# Editing a minibinder against a RelE/ParE family toxin

The target is a type II toxin-antitoxin system RelE/ParE family toxin from Nonlabens sp.

Target sequence: MDYSLNYSRRAIQKSREAYLFYKDHSPKVAQEFKEALKIHRELLLQNPHAFQVSRAPYRELYLGKIPYLIIYSIHSTTISIHSIFHTSKSPSKKPN

Starting binder: MSREEYREEIRERLKEAARELLDYFKEVEEGGGEGVPKEAIQEFMDVAPDFWLYSDNEEDEKLADEAFEYIEEAL

Co-folded model of the target and the binder:
């Protein structure tokens, strides 16, 4: 099955912000961040249903050693990347 | 196809597309009269994020960043 993949403006902005932050601190980590994004994009195109459903229709994909997760969804043969989050900035553990 | 071959093919294809679209936008702006068509803006949205992702040198990163600026201003 041939999937297509697109990005929201938010996902693009957050990805570039993270990359630039890492690049200013450690070019090696910045390259690892981009590599993680490339690997997971390629995995999504091969098997977009492989990752955990967090709250339908959204799925969460963790980048492993890089402390970011990707929020995406699938409709028909289209994969939509909605956002990325630094895992330390995810919703607080504090009860509300 | 190997991962390396796939990425190289993707990078070259996206670079050519991004360059053509940027040249198109520049010609429209230098022509002084016509707005950029929504279809061309949508083509940029389809190409620039992936080109940025697969750009591996400073020159390609600058080209991709330029494409992003057009996307952000167009939206």
């Amino acid at each position: 099955m041939d999937y297509s993949l697109n990005y929201s403006r938010r996902a693009i902005q957050k990805s570039r912000e993270a990359y630039l932050f890492y690049k200013d601190h450690s070019p090696k980590v910045a390259q690892e961040f981009k590599e993680a994004l490339k690997i997971h994009r390629e995995l999504l195109l091969q098997n977009p249903h492989a990752f955990q459903v967090s709250r339908a229709p959204y799925r969460e994909l963790y980048l492993g050693k890089i402390p970011y997760l990707i929020i995406y969804s699938i409709h028909s043969t289209t994969i939509s990347i909605h956002s990325i989050f630094h895992t330390s900035k995810s919703p607080s553990k504090k009860p509300n | 196809m190997s991962r390396e071959e796939y990425r190289e093919e993707i990078r070259e294809r996206l670079k050519e597309a991004a360059r053509e679209l940027l040249d198109y936008f520049k010609e429209v702006e230098e022509g002084g009269g016509e707005g950029v068509p929504k279809e061309a803006i949508q083509e940029f949205m389809d190409v620039a994020p992936d080109f940025w992702l697969y750009s591996d040198n400073e020159e390609d990163e600058k080209l991709a960043d330029e494409a992003f600026e057009y996307i952000e201003e167009a939206l």

Every structure and outcome here is a computer prediction, untested in the lab.

## Around the target's Lys34, Lys38 and Arg41

Step 1. What happens to binding when the binder takes Arg7 to Glu, Ser55 to Ala and Phe68 to Tyr?

Prediction: It likely drops sharply. In helix 1, Arg7 forms salt bridges with the target's Glu35 and Glu42. Glu7 pairs with target Lys38 instead but faces the like charge of Glu35. Ala55 keeps only its backbone hydrogen bond to target Lys34, while Tyr68 packs as before. The charge reversal is a suspect, though untested alone.

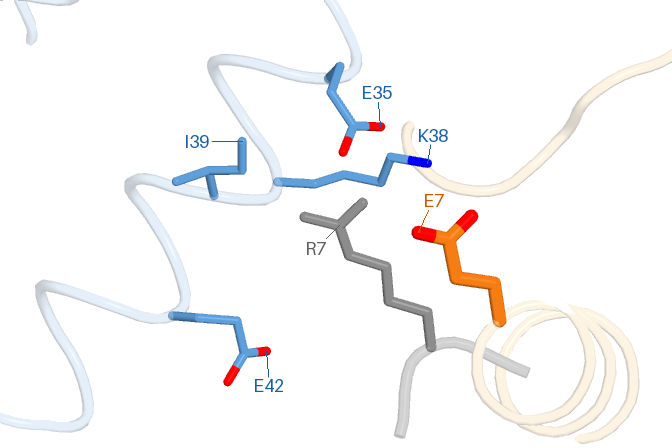
Arg7 to Glu near target Glu35, Lys38 and Glu42, with old side chains gray, new ones orange and target residues blue. Dashes in these pictures mark polar contacts in a single prediction; the discussion ignores those that don't recur across predictions.

Step 2. Is the variant with Glu61 to Val and Glu72 to Gln predicted to bind more strongly?

Prediction: No, it appears far weaker, with no reliable placement on the target. Glu61, in helix 3, hydrogen-bonds to target Tyr19 and pairs with Lys23 and Lys34, which valine cannot do. Glu72 only grazes target Arg9.

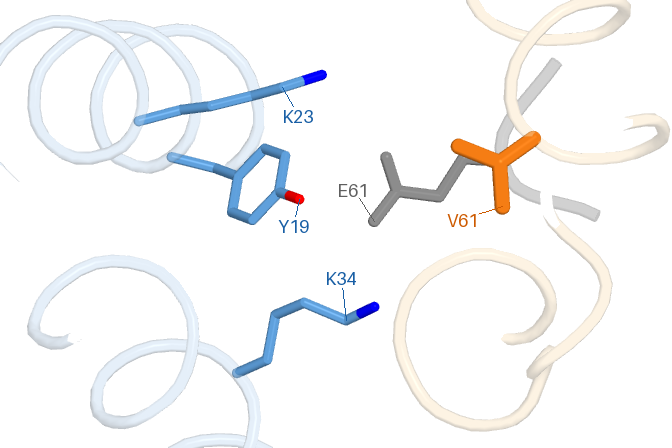
Glu61 to Val near target Tyr19, Lys23 and Lys34.

Step 3. If the binder carried Tyr54 to Lys and Leu75 to Trp, would binding get stronger?

Prediction: No, it would weaken greatly, leaving the docking uncertain. Tyr54, in helix 2, rests on target Lys38 and Arg41 and hydrogen-bonds to Arg41 and Glu42. Lysine may be repelled there, though tryptophan also adds bulk where the terminal Leu75 meets target Arg9.

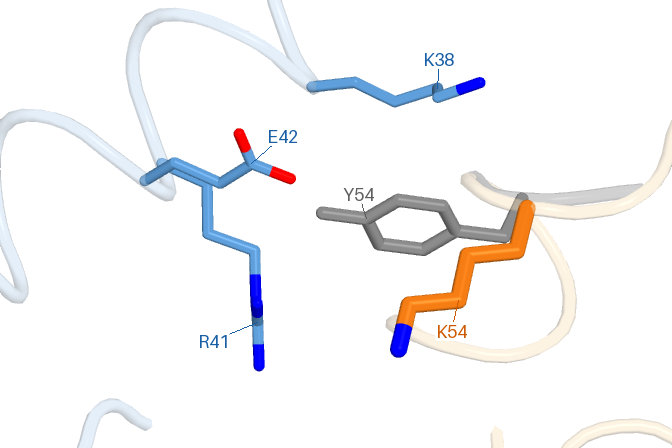
Tyr54 to Lys near target Lys38, Arg41 and Glu42.

## Helix 2 beside the target's Tyr7

Step 4. Which better describes the Asp50 to Glu variant: stronger than the working design, or weaker?

Prediction: Much weaker, with no dependable pose. Asp50 hydrogen-bonds to target Tyr7 and pairs with Arg41. Glutamate keeps the charge, so its extra length may fit poorly in this particular design.

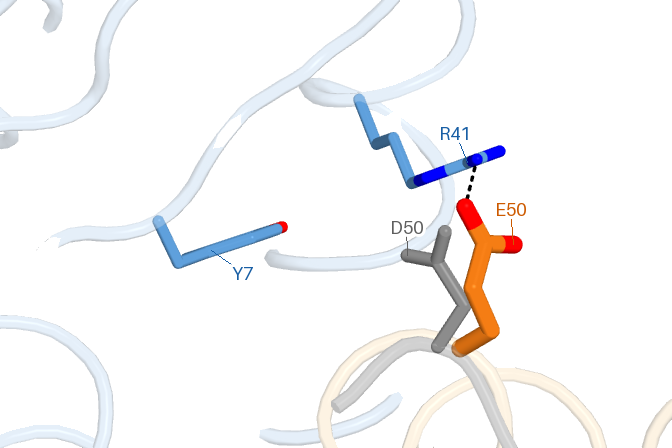
Asp50 to Glu near target Tyr7 and Arg41.

Step 5. What happens to binding with Pro49 to Asp?

Prediction: It likely falls steeply, and the complex becomes uncertain. Pro49 lies against target Tyr7 and Ile12, a nonpolar patch where burying a charge is probably costly.

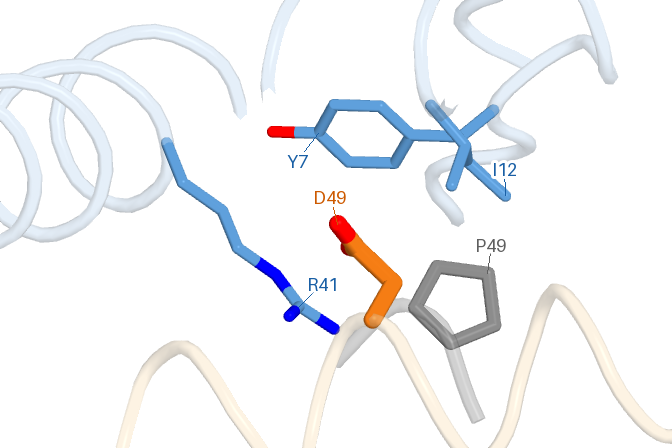
Pro49 to Asp near target Tyr7, Ile12 and Arg41.

## Helices 1 and 2 along the target's helix

Step 6. Is the variant with Arg3 to Tyr, Tyr6 to Leu and Tyr54 to His predicted to bind more strongly?

Prediction: No, it appears much weaker. The binder's Arg3, Tyr6 and Tyr54 engage target Arg41 and Glu42. Now positions 3 and 6 lose steady contact, and His54 only packs on target Lys38. The binder's Arg7 also loses its salt bridges, suggesting that this polar network loosens as a whole.

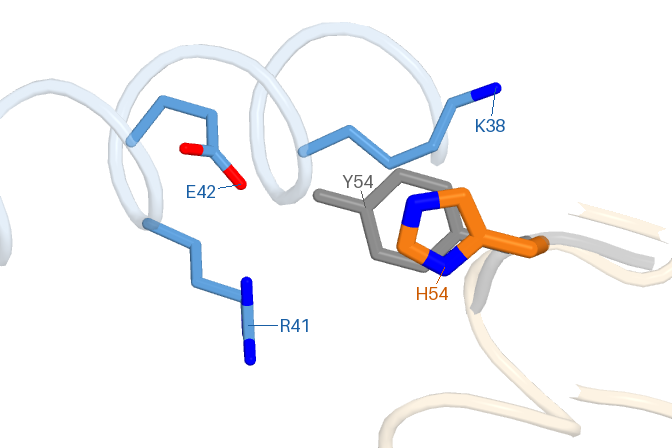
Tyr54 to His near target Lys38, Arg41 and Glu42.

Step 7. If the binder carried Arg3 to Lys, would binding get stronger?

Prediction: No, it would weaken. The salt bridge to target Glu42 disappears although the charge remains, perhaps because arginine reaches farther and offers more hydrogen bond donors.

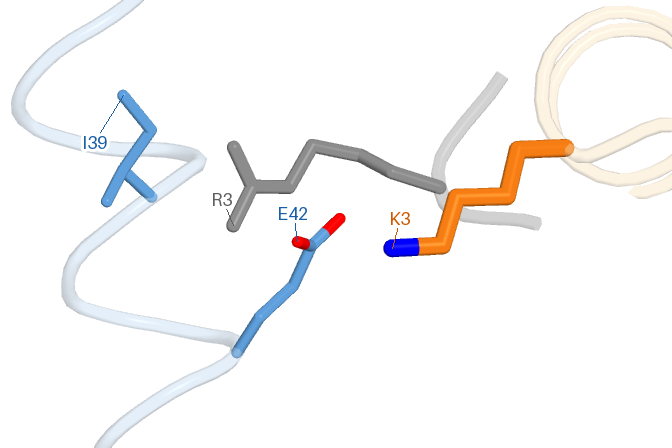
Arg3 to Lys near target Ile39 and Glu42.

Step 8. With Arg3 to Ile and Leu53 to Asp, is the binder stronger or weaker than the working design?

Prediction: Far weaker, with no convincing fit. Isoleucine cannot pair with target Glu42, and aspartate puts a charge where Leu53 nestles against target Leu37 and Lys38. Either could be responsible.

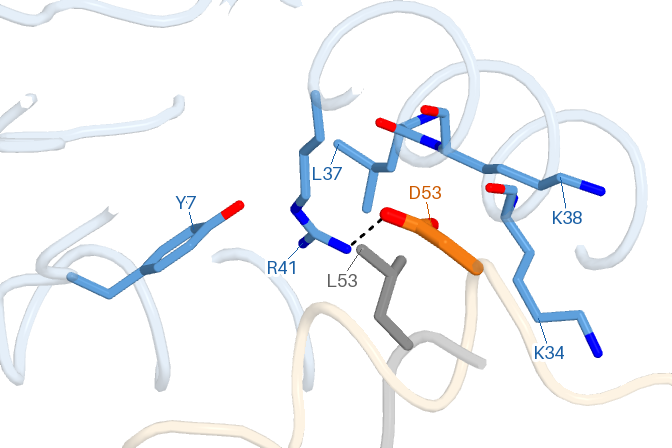
Leu53 to Asp near target Leu37, Lys38 and Arg41.

## Helix 3 and its neighbors

Step 9. What happens to binding with Glu72 to Leu?

Prediction: It likely goes down a long way. Glu72 only brushes target Arg9, whereas leucine packs on Arg9 and Gln13 and adds a backbone hydrogen bond. Elsewhere, the binder's Arg7 and Asp56 lose salt bridges and Tyr54 stops packing on target Arg41. The local gain may come at the cost of the wider fit.

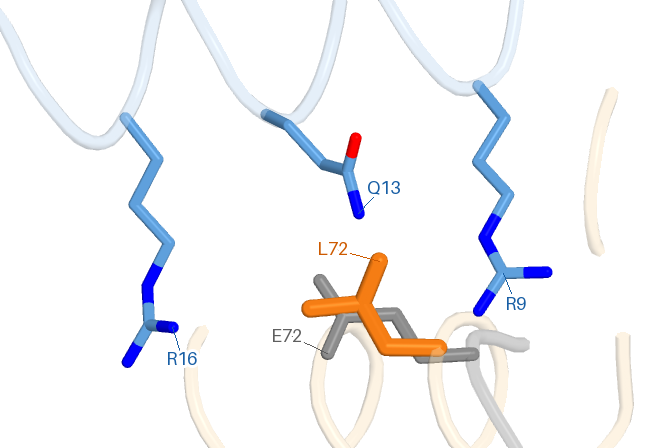
Glu72 to Leu near target Arg9, Gln13 and Arg16.

Step 10. Is the variant with Leu53 to Phe and Asp65 to Ser predicted to bind more strongly?

Prediction: No, it appears far weaker and has no trustworthy pose. Phenylalanine may crowd target Leu37 and Lys38, and serine cannot replace Asp65's salt bridge to target Arg16.

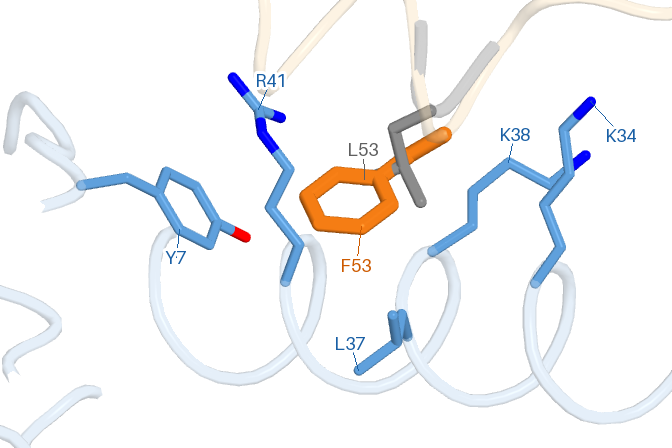
Leu53 to Phe near target Leu37, Lys38 and Arg41.

Step 11. If the binder carried Glu61 to Gln, would binding get stronger?

Prediction: No, it would weaken severely, with the docking again in doubt. Glutamine keeps the size and can hydrogen-bond, so the negative charge facing target Lys23 and Lys34 seems to matter. That also fits the valine result.

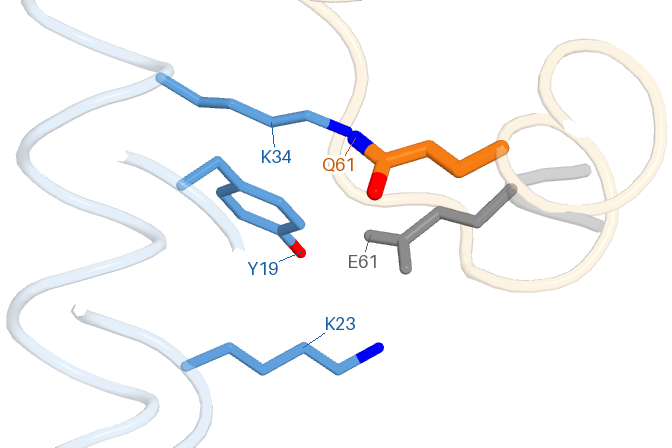
Glu61 to Gln, laid onto the working design's pose, near target Tyr19, Lys23 and Lys34.

## Helix 2 and the target's strand

Step 12. With Gly31 to Arg, Asp46 to Asn and Pro49 to Ala, is the binder stronger or weaker than the working design?

Prediction: Stronger, and all three edits carry forward. Asp46 has no steady contact, but Asn46 hydrogen-bonds to target Asn6 and the backbone of Leu5 and Tyr7. The binder's Gln42 joins this strand too, while Asp56 loses its salt bridge. Ala49 keeps the packing on target Tyr7 and Ile12 and may suit the helix better than proline. Position 31 stays off the interface. No edit can be credited alone.

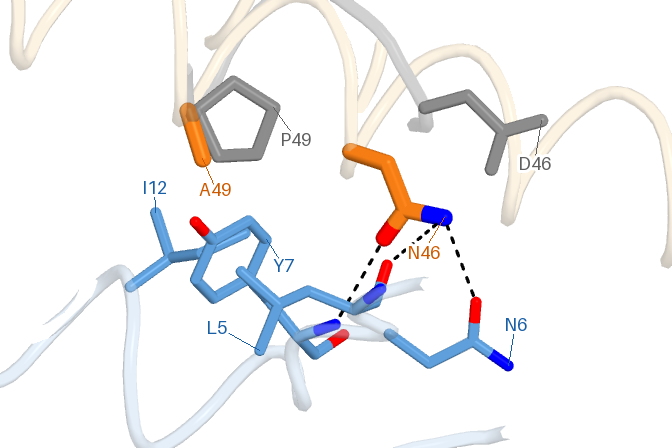
Pro49 to Ala and Asp46 to Asn near target Leu5, Asn6, Tyr7 and Ile12.

Step 13. What happens to binding with Met45 to Leu, Trp52 to Ile and Phe68 to Tyr?

Prediction: It likely plunges, and no reliable complex emerges. Trp52 spans target Ser15, Arg16, Tyr19, Lys34 and Leu37, a pocket that isoleucine probably underfills. Met45 and Phe68 both rest on target Ile12, so their replacements may contribute.

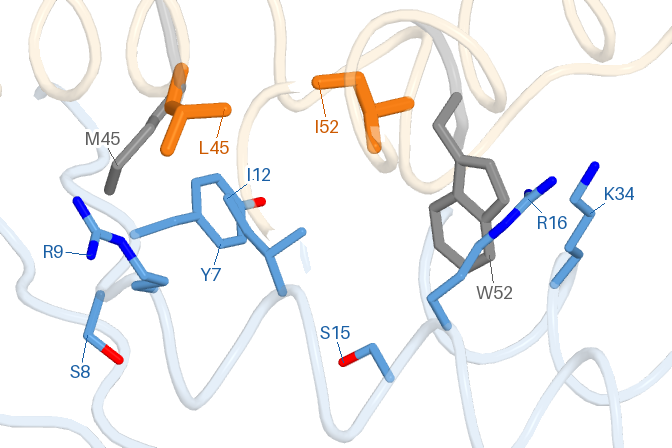
Trp52 to Ile and Met45 to Leu near target Arg9, Ile12, Ser15, Arg16 and Lys34.

Step 14. Is the variant with Asn46 to Asp and Leu75 to Phe predicted to bind more strongly?

Prediction: No, it appears comparable, and neither edit is kept. Asp46 still packs on the target's strand and bonds to the Tyr7 backbone, though its hydrogen bonds to Leu5 and Asn6 go. Both residues at position 75 only skim target Arg9.

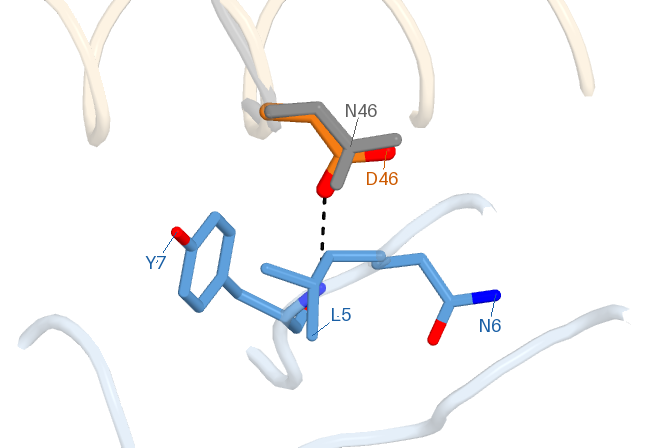
Asn46 to Asp near target Leu5, Asn6 and Tyr7.

## The loops and helix 2

Step 15. If the binder carried Asp56 to Asn, would binding get stronger?

Prediction: Yes, it would, and Asn56 joins the working design. Neither residue at this loop position holds a steady target contact here, so the contacts do not explain the gain.

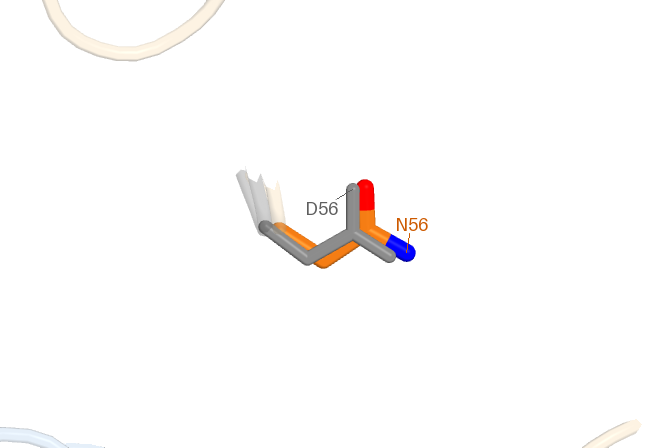
Asp56 to Asn, with no target residue near enough to draw.

Step 16. Which better describes the Leu75 to Phe variant: stronger than the working design, or weaker?

Prediction: Weaker. Leu75 now packs on target Arg9, which phenylalanine hardly reaches. This may explain why the swap showed no evident cost in step 14, when leucine had little contact to lose.

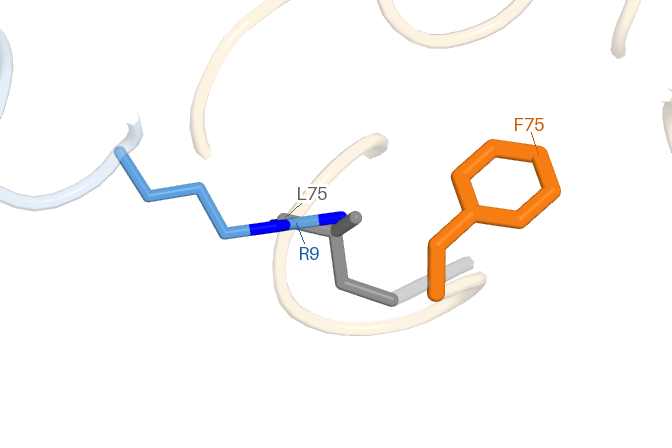
Leu75 to Phe near target Arg9.

Step 17. What happens to binding with Asn46 to Asp alone?

Prediction: It likely stays put, and Asn46 remains. Aspartate again keeps the target's Tyr7 while losing the hydrogen bonds to Leu5 and Asn6. Those bonds seem dispensable, so asparagine itself probably does not account for step 12.

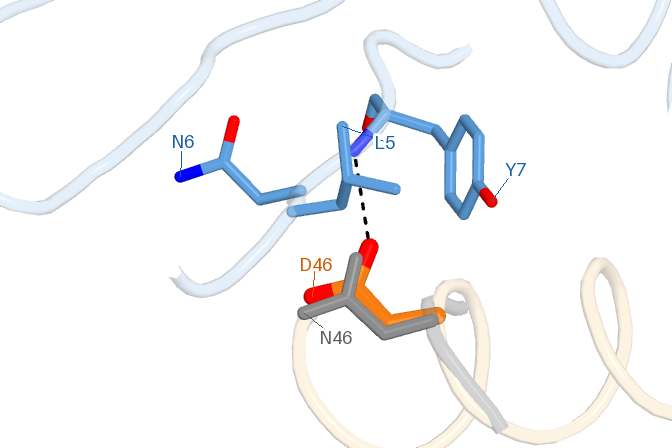
Asn46 to Asp near target Leu5, Asn6 and Tyr7.

Step 18. Is the variant with Asp50 to Glu and Ala67 to Val predicted to bind more strongly?

Prediction: Yes, it appears stronger, and both edits are kept. Glu50 retains the bonds to target Tyr7 and Arg41 and adds packing on Arg41. Position 67, in helix 3, makes no steady contact. Glu50 fared badly in step 4, so its fit may depend on the intervening edits or on Val67.

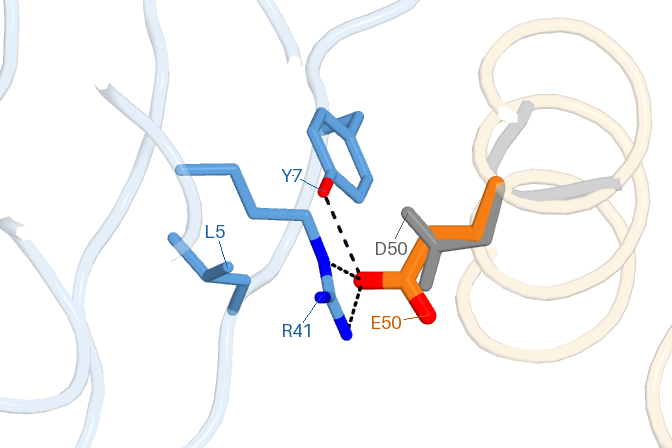
Asp50 to Glu near target Leu5, Tyr7 and Arg41.

## What this target wants

The best design comes from step 18 and is predicted to bind far better than the start, with a confidently modelled interface. It carries Gly31 to Arg, Asp46 to Asn, Pro49 to Ala, Asp50 to Glu, Asp56 to Asn and Ala67 to Val.

Final binder: MSREEYREEIRERLKEAARELLDYFKEVEERGGEGVPKEAIQEFMNVAAEFWLYSNNEEDEKLADEVFEYIEEAL

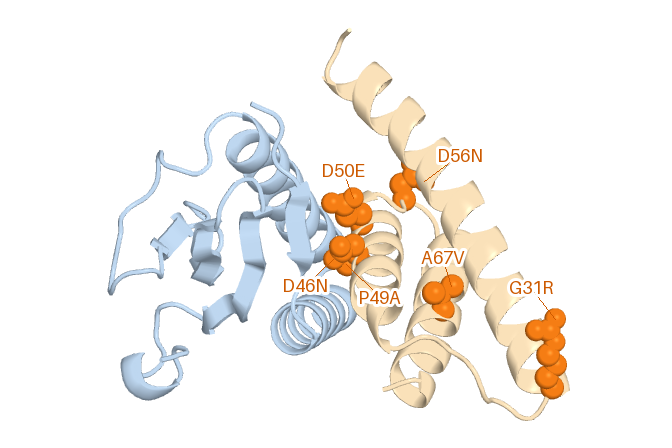
The final complex, with the target pale blue, the binder pale orange and changed side chains as orange spheres.

The predictions favor a nonpolar center on the binder: a small, uncharged residue at 49 against target Tyr7 and Ile12, tryptophan at 52 and leucine at 53, flanked by Met45 and Phe68. Support for all but position 49 comes from contacts and combined edits.

Around that center, they favor binder acids facing target bases: Glu50 at Arg41, Glu61 at Lys23 and Lys34, Asp65 at Arg16 and Glu72 at Arg9. The binder's Arg7, Tyr6 and Tyr54 cover the target's surface from Glu35 to Glu42. Arginine beats lysine at position 3, although it has no steady contact in the final model. Position 46 accepts asparagine or aspartate beside the target's strand, 56 prefers asparagine, and leucine suits 75.

The predictions argue against putting a charge in the center, neutralizing Glu61, placing leucine at 72 or enlarging Leu75.